The surface that this nanobody covered on a SnoaL-like protein from Pseudonocardiaceae was made up of loops, part of a helical segment and a few strand residues. It mixed hydrophobic side chains with charged groups and exposed backbone. All structures and effects on binding were estimates from a prediction model, not measurements.

Target sequence: MVLDATTRTELLDLYGRYAQAIDANDGDRWIECWLPEATFVPGVGAATAGRPIVGHAQLRSFAERRPDDYPRARILTTNHTFEQASDHIAGRCYGLVVDVGGDRPELAAHVVYHDEIVRYEGRWCFRARRPEADVEHRRRS

Starting nanobody: DVQLQESGGGLVQAGGSLRLSCAASGSISDFLVVGWWRQAPGKEREFVARIVGGFFTVLADSVKGRFTISIDSAENTLALQMNRLKPEDTAVYYCFAYFFDDYWGQGTQVTVSS

Computed backbone of the complex, before any changes:
């Protein structure tokens, strides 16, 4: 089902606020993008980090550690599609992780996100985000 | 409850190579960060290499171009390939994993002779 333009615009704004907040190490603004009990599986592909991060406390700890773990990473998302499911909006997008720590930006990873988004206290929030397996480089070995 | 066990340490001449492995009691893929730290006699433990989120690799400047870190999902191990070893690389090497708590292995000795 195709969502109306206003809803699609609001969802794209959520994705933008998410990316800018986490990349700026703004944990407070990043947490606002998530339901209190949301689940997040970070990483790329199905074979990476399989254990979900659950809830605002763990999400905040993840954001606080990110400058140490991902010292100059940027997340860009594109190719967003949204479909109404029974109790959430299903989002799918391509993510690029860019390392900007050197003399020029370099691609560090490609990920496909599958997102569950719900209305919460007058705003759109992620209920869940998880990566999809991509074309794995290990298939050739 | 998470247990990490290093192997592959030993004595090697300068210019040589060693491959360290770290086995985990749980799935290596369950951790947000996995990596290697080292501690030389009389010095603080220092960062060597890590993989974040299963894909984002960071190496200390002192080992870039010489060391490679990888995950072997089939063997459920974290590996550190160390090439062109120098006497300055002599240290106890510790496997490290993180998922909201820190987990450390017992360490394996690497000694690089002149």
């Amino acid at each position: 089902m195709v969502l109306d333009a206003t809803t699609r615009t609001e969802l794209l704004d959520l994705y933008g606020r998410y990316a800018q907040a986490i990349d700026a190490n703004d944990g407070d603004r990043w947490i606002e993008c998530w339901l209190p009990e949301a689940t997040f599986v970070p990483g790329v592909g199905a074979a990476t980090a399989g254990r979900p991060i659950v809830g605002h406390a763990q999400l905040r700890s993840f954001a606080e550690r990110r400058p140490d773990d991902y010292p100059r990473a940027r997340i860009l998302t594109t190719n967003h599609t949204f479909e109404q499911a029974s109790d959430h909006i299903a989002g799918r997008c391509y993510g690029l992780v860019v390392d900007v720590g050197g003399d020029r930006p370099e691609l560090a990873a490609h990920v496909v996100y599958h997102d569950e988004i719900v209305r919460y206290e007058g705003r759109w929030c992620f209920r869940a985000r998880r990566p999809e397996a991509d074309v794995e480089h290990r298939r050739r070995s | 409850d998470v247990q990490l066990q290093e192997s592959g340490g030993g004595l090697v001449q300068a210019g040589g190579s060693l491959r360290l492995s770290c086995a985990a009691s749980g799935s290596i893929s369950d951790f947000l960060v996995v990596g290697w730290w080292r501690q030389a006699p009389g010095k603080e433990r220092e960062f060597v290499a890590r993989i974040v989120g299963g894909f984002f690799t960071v190496l200390a400047d002192s080992v870039k171009g010489r060391f490679t870190i990888s995950i072997d999902s089939a063997e459920n191990t974290l590996a550190l390939q160390m090439n062109r070893l120098k006497p300055e690389d002599t240290a106890v090497y510790y496997c490290f994993a993180y998922f909201f708590d820190d987990y450390w292995g017992q360490g394996t000795q690497v000694t690089v002779s002149s």

Residues were numbered sequentially along each chain. Substitutions were all in the binder, and each mutant was compared with the parent sequence, the best design up to that point.

## Mutant 1

S29L and G53P replaced binder residues that grazed the target, Ser29 along Ala47 to Gly50 and Gly53 near Gly43, Val44, Thr48 and Tyr70. Predicted recognition was poorer. No reliable pose emerged, but leucine's bulk or proline's rigid backbone may have fitted these loops badly.

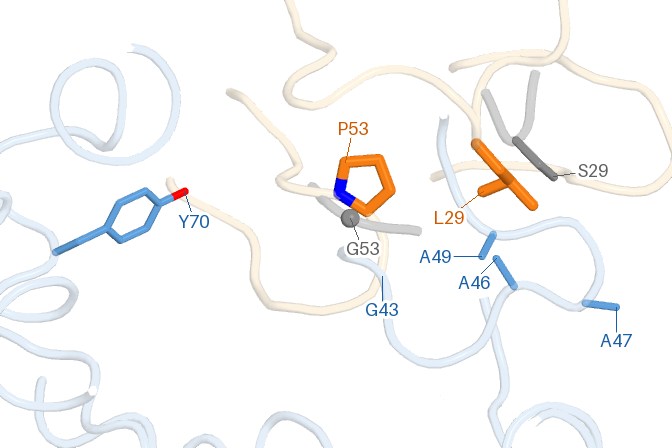
S29L and G53P near target Gly43, Ala47 and Tyr70, with old side chains gray, new ones orange and target residues blue. The close-ups each come from a single predicted structure, whose polar contacts are dashed; the text counts only contacts that most of the models share.

## Mutant 2

D30Q and Y98Q altered two contacts with target arginines, Asp30 against Arg51 and Tyr98 against Arg65. Introducing them lowered predicted binding. The pose was uncertain, although losing an aromatic ring beside arginine was a plausible cost.

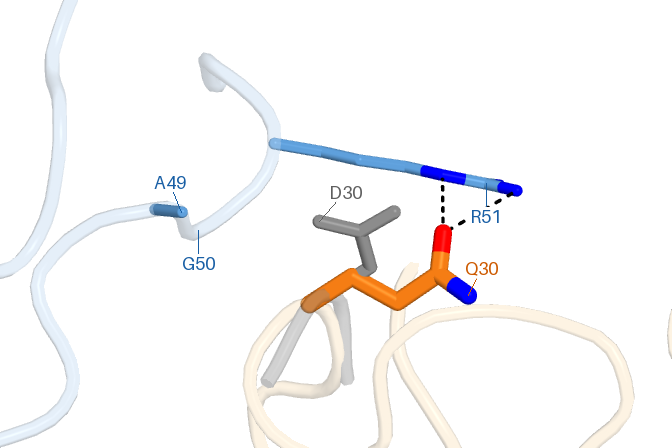
D30Q beside target Gly50 and Arg51.

## Mutant 3

S29N, R50D and F99Y came together. Binder Ser29 had skimmed the target's Ala47 loop, Arg50 had hydrogen-bonded to its Asp68 backbone, and Phe99 had rested on its Arg51. This binder was expected to underperform the parent sequence and could not be placed confidently. Aspartate at position 50 may have been repelled by target Asp68 and Asp69.

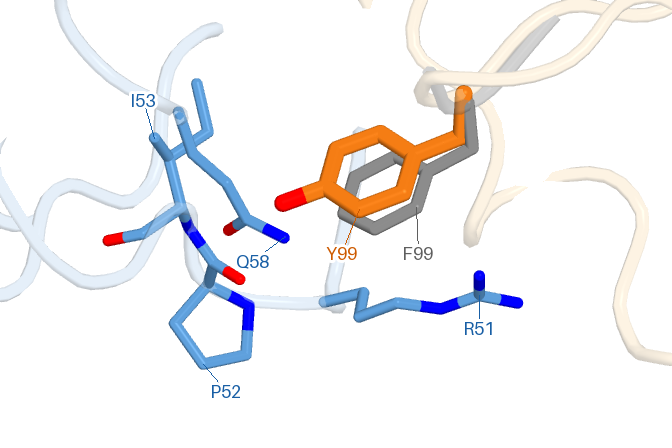
F99Y, overlaid on the earlier pose, near target Arg51, Pro52 and Ile53.

## Mutant 4

D30F and F96M changed Asp30, which lay against target Arg51, and Phe96, which brushed target Arg65. Computed binding went down. Without a dependable pose, the cause remained unclear.

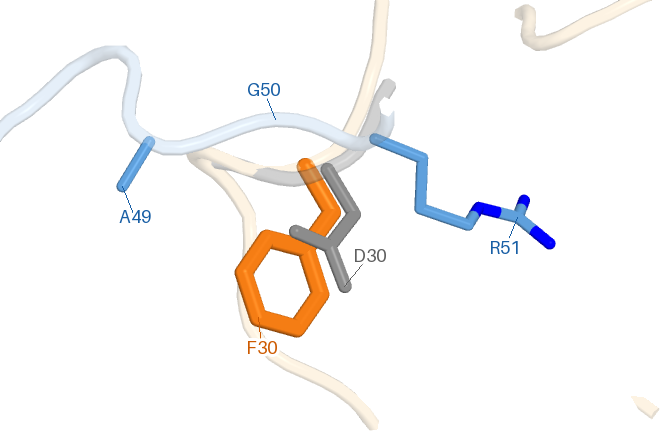
D30F beside target Ala49, Gly50 and Arg51.

## Mutant 5

L32V shortened a leucine nestled against target Pro42, Ile53 and Phe62, while R50H replaced the arginine bonded to the target's Asp68 backbone. The mutant plausibly bound worse, according to the model. Its placement was unresolved, but either shorter side chain might have failed to reach its partners.

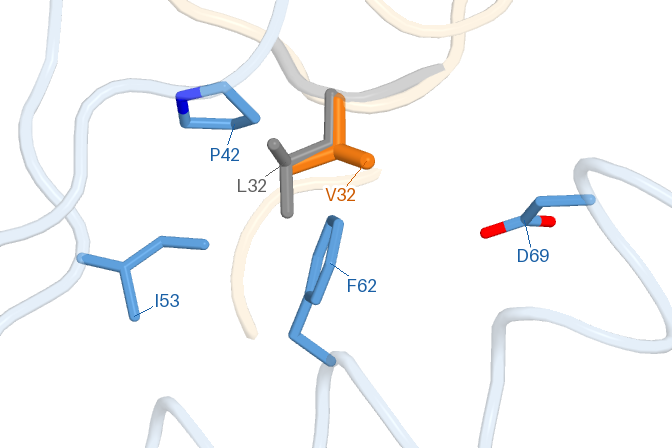
L32V, overlaid on the earlier pose, among target Pro42, Ile53 and Phe62.

## Mutant 6

F55Y, F56Y and F99W exchanged three aromatic residues. Phe55 had touched target Gly43, Val44, Tyr70, Val97 and Ala109; Phe56, target Tyr70, Ala73, Asp99 and Ala108; and Phe99, target Arg51. Predicted affinity increased greatly, and this became the parent sequence.

Tyr55 kept all its neighbors but Gly43. Tyr56 added a hydrogen bond to target Asp99 and, along with binder Val58, reached target Pro71. Trp99 spread onto target Pro52 and Ile53, while binder Val33 lost target Asp69. The new bond and broader ring probably helped, though no substitution was tested alone.

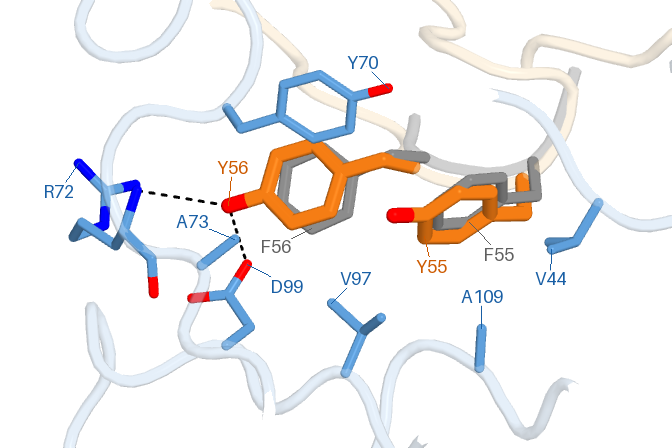
F55Y and F56Y among target Val44, Tyr70, Val97 and Asp99.

## Mutant 7

S29T enlarged a serine that skimmed target Thr48 to Gly50, and V52A trimmed a valine lying on target Asp69 and Tyr70. Modelled recognition was much better, and both were carried forward.

Thr29 settled on target Ala46 and Ala47, while Ala52 kept valine's partners. Binder Gly53 gained a backbone hydrogen bond to target Tyr70, and binder Leu32 and Val33 regained target Ile53 and Asp69, respectively. The smaller residue at 52 may have let the loop sit closer, with threonine's methyl adding packing.

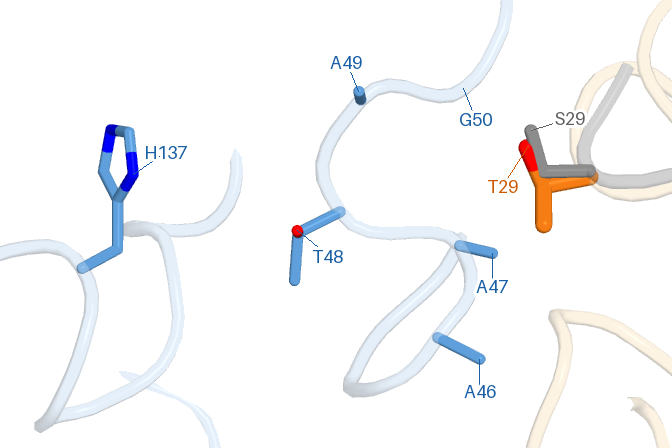
S29T beside the target loop from Ala46 to Gly50.

## Mutant 8

D30N and R50K changed two hydrogen-bonding residues. Asp30 had by now bonded to the backbone of target Arg51 as well as packing against it, and Arg50 still held the target's Asp68 backbone. The pair raised predicted binding and joined the parent sequence.

Lys50 kept its bond and added a salt bridge to target Asp69. Asn30 kept only the packing, and binder Gly53 lost a backbone bond to target Val44. The salt bridge may have outweighed these losses.

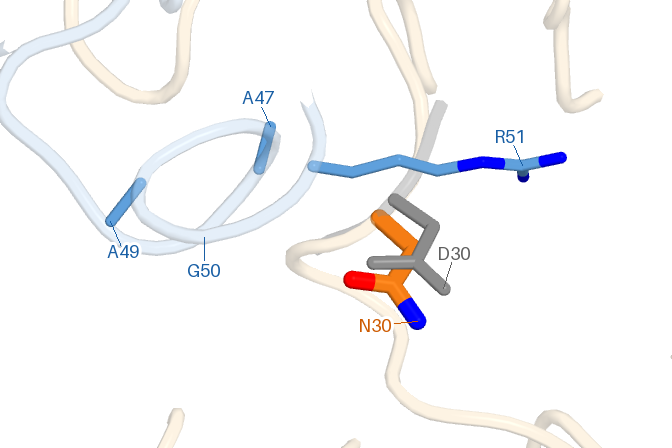
D30N near target Ala49, Gly50 and Arg51.

## Mutant 9

Y56S, Y98D and F100H replaced three binder rings. Tyr56 had made broad contact and hydrogen-bonded to target Asp99 and the Arg72 and Ala73 backbone. Tyr98 had lain on target Arg65, and Phe100 on target Ile53, Gln58 and Ser61. The mutant was predicted to fall far short of the parent sequence.

The pose shifted. Ser56 touched only target Tyr70 and the Asp69 backbone, Asp98 formed a salt bridge with target Arg65, and His100 moved to target Arg51. The new polar contacts apparently could not replace the lost aromatic packing.

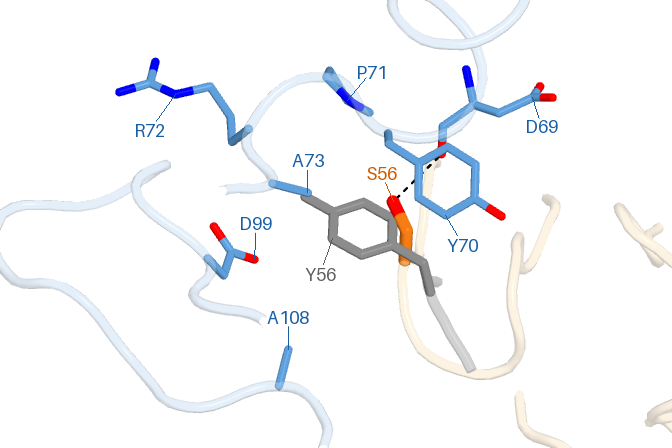
Y56S near target Asp69, Tyr70 and Asp99.

## Mutant 10

V58A and Y98H reduced side chains that rested on target Pro71 and Arg65, respectively. Computed binding dropped sharply. No trustworthy pose was found, though both substitutions could have removed useful packing surface.

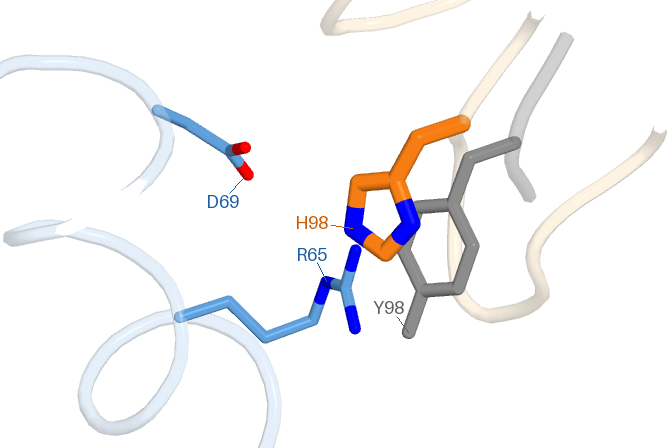
Y98H near target Arg65 and Asp69.

## Mutant 11

V33P, A52L and G54F were combined. Val33 had touched target Asp69, Ala52 target Asp69 and Tyr70, and Gly54, faintly, target Ala47. With these in place, the model suggested much worse binding.

Pro33 added target Arg65, Leu52 made a backbone bond to target Tyr70, and Phe54 reached target Pro42, Gly43, Ala109 and Val111. However, the pose moved, pulling binder Tyr55 off target Val44 and Tyr70 and binder Leu32 off target Ile53. Extra bulk had probably displaced established contacts.

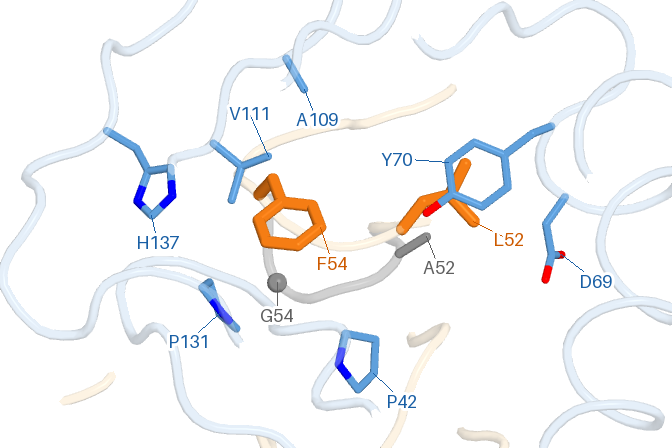
G54F and A52L, with the old binder overlaid on the new pose, near target Pro42, Tyr70 and Val111.

## Mutant 12

T29S removed a methyl from the threonine against target Ala47, and Y56E replaced the tyrosine bonded to target Asp99. Predicted affinity decreased greatly.

Ser29 touched target Thr48 instead. Glu56 formed a salt bridge with target Arg72 but lost target Ala73, Asp99 and Ala108. A charge pair seemed a poor exchange for tyrosine's fit, though T29S may have contributed.

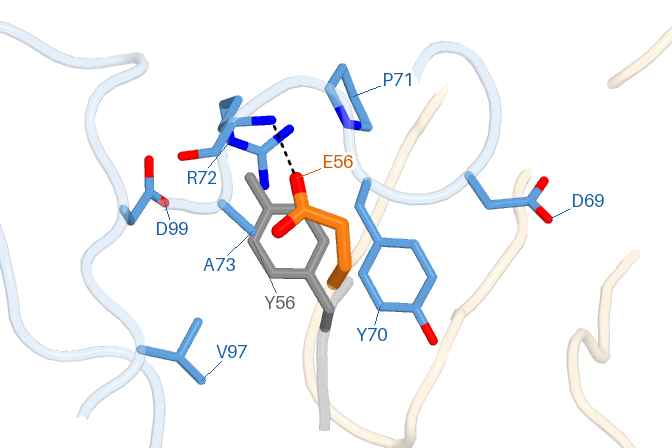
Y56E among target Tyr70, Arg72 and Asp99.

## Mutant 13

T29H and A52F put rings where threonine had met target Ala47 and alanine had met target Asp69 and Tyr70. Modelled recognition was far poorer.

His29 stayed on target Ala47, but Phe52 turned to target Phe62. Binder Gly53 lost its bond to target Tyr70, and binder Leu32 and Tyr56 each lost a packing partner. Crowding at position 52 was a likely explanation.

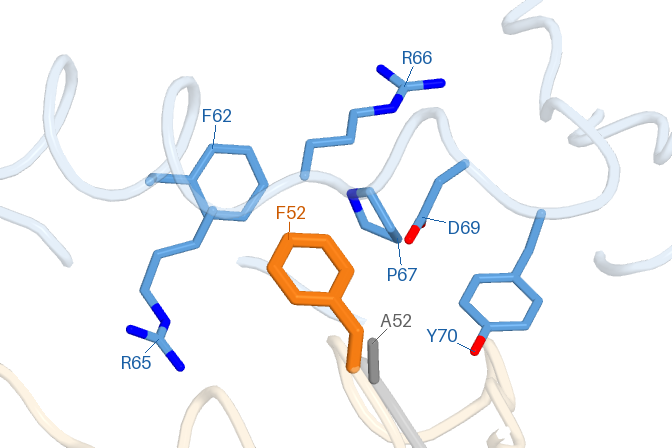
A52F near target Phe62, Asp69 and Tyr70.

## Mutant 14

F31Y, Y98S and W99D changed Phe31, which had no steady target contact, Tyr98 on target Arg65, and Trp99 on target Arg51 and Pro52. Introducing them lowered predicted binding.

Tyr31 remained uninvolved. Ser98 and the Asp99 backbone of the binder hydrogen-bonded to target Arg65, and that aspartate also paired with target Arg51, but binder Lys50 lost its salt bridge. These arginines seemed better served by broad rings than by small polar partners.

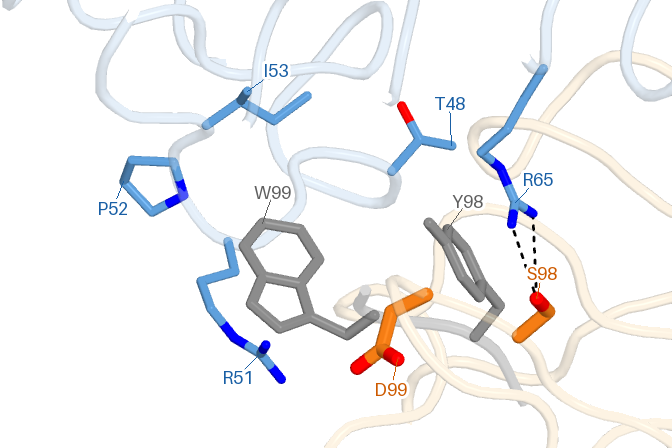
W99D and Y98S near target Arg51, Pro52 and Arg65.

## Mutant 15

V33W, Y55I and T57Y replaced Val33 on target Asp69, Tyr55 on target Val44, Tyr70, Val97, Ala108 and Ala109, and Thr57, which grazed target Arg72. This binder was expected to trail the parent sequence by a wide margin. No convincing pose emerged, so crowding at 33 and loss of the ring at 55 remained only possible causes.

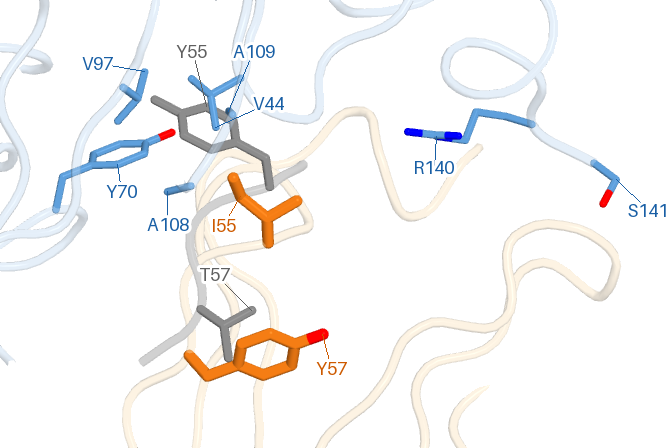
Y55I and T57Y with target Val44, Tyr70, Val97 and Ala109.

## What the target favored

Mutant 8 was the best design, combining S29T, D30N, R50K, V52A, F55Y, F56Y and F99W. It was predicted to bind far better than the starting nanobody, with a confidently modelled interface.

Final sequence: DVQLQESGGGLVQAGGSLRLSCAASGSITNFLVVGWWRQAPGKEREFVAKIAGGYYTVLADSVKGRFTISIDSAENTLALQMNRLKPEDTAVYYCFAYWFDDYWGQGTQVTVSS

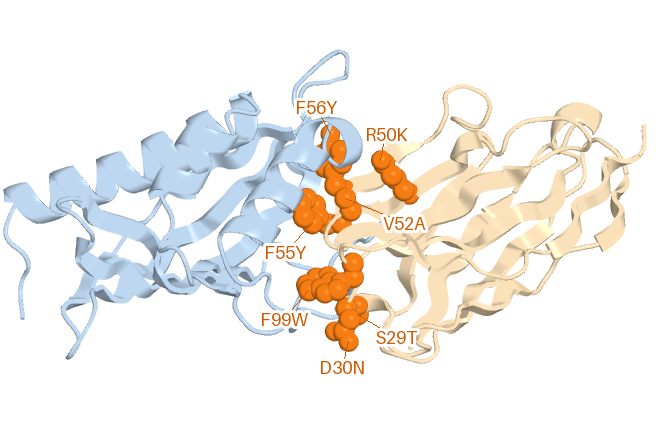
The final complex, with the target pale blue, the binder pale orange and side chains that differ from the start as orange spheres.

Because substitutions came in groups, preferences at single positions were inferences. The predictions favored two aromatic clusters on the binder. In CDR2, Tyr55 covered the target's hydrophobic patch around Val44 and Val97, while Tyr56 combined packing with a hydrogen bond to target Asp99. In CDR3, Tyr98 and Trp99 lay against target Arg65 and Arg51, with Phe100 on target Ile53.

Around these, the predictions favored leucine at binder position 32 for hydrophobic packing, lysine at 50 for target Asp68 and Asp69, and compact residues at Thr29, Asn30, Val33, Ala52, Gly53 and Gly54. They disfavored added bulk at 29 or 52, an acid at 50, and trading interface rings for smaller polar or charged side chains, even when a new salt bridge formed.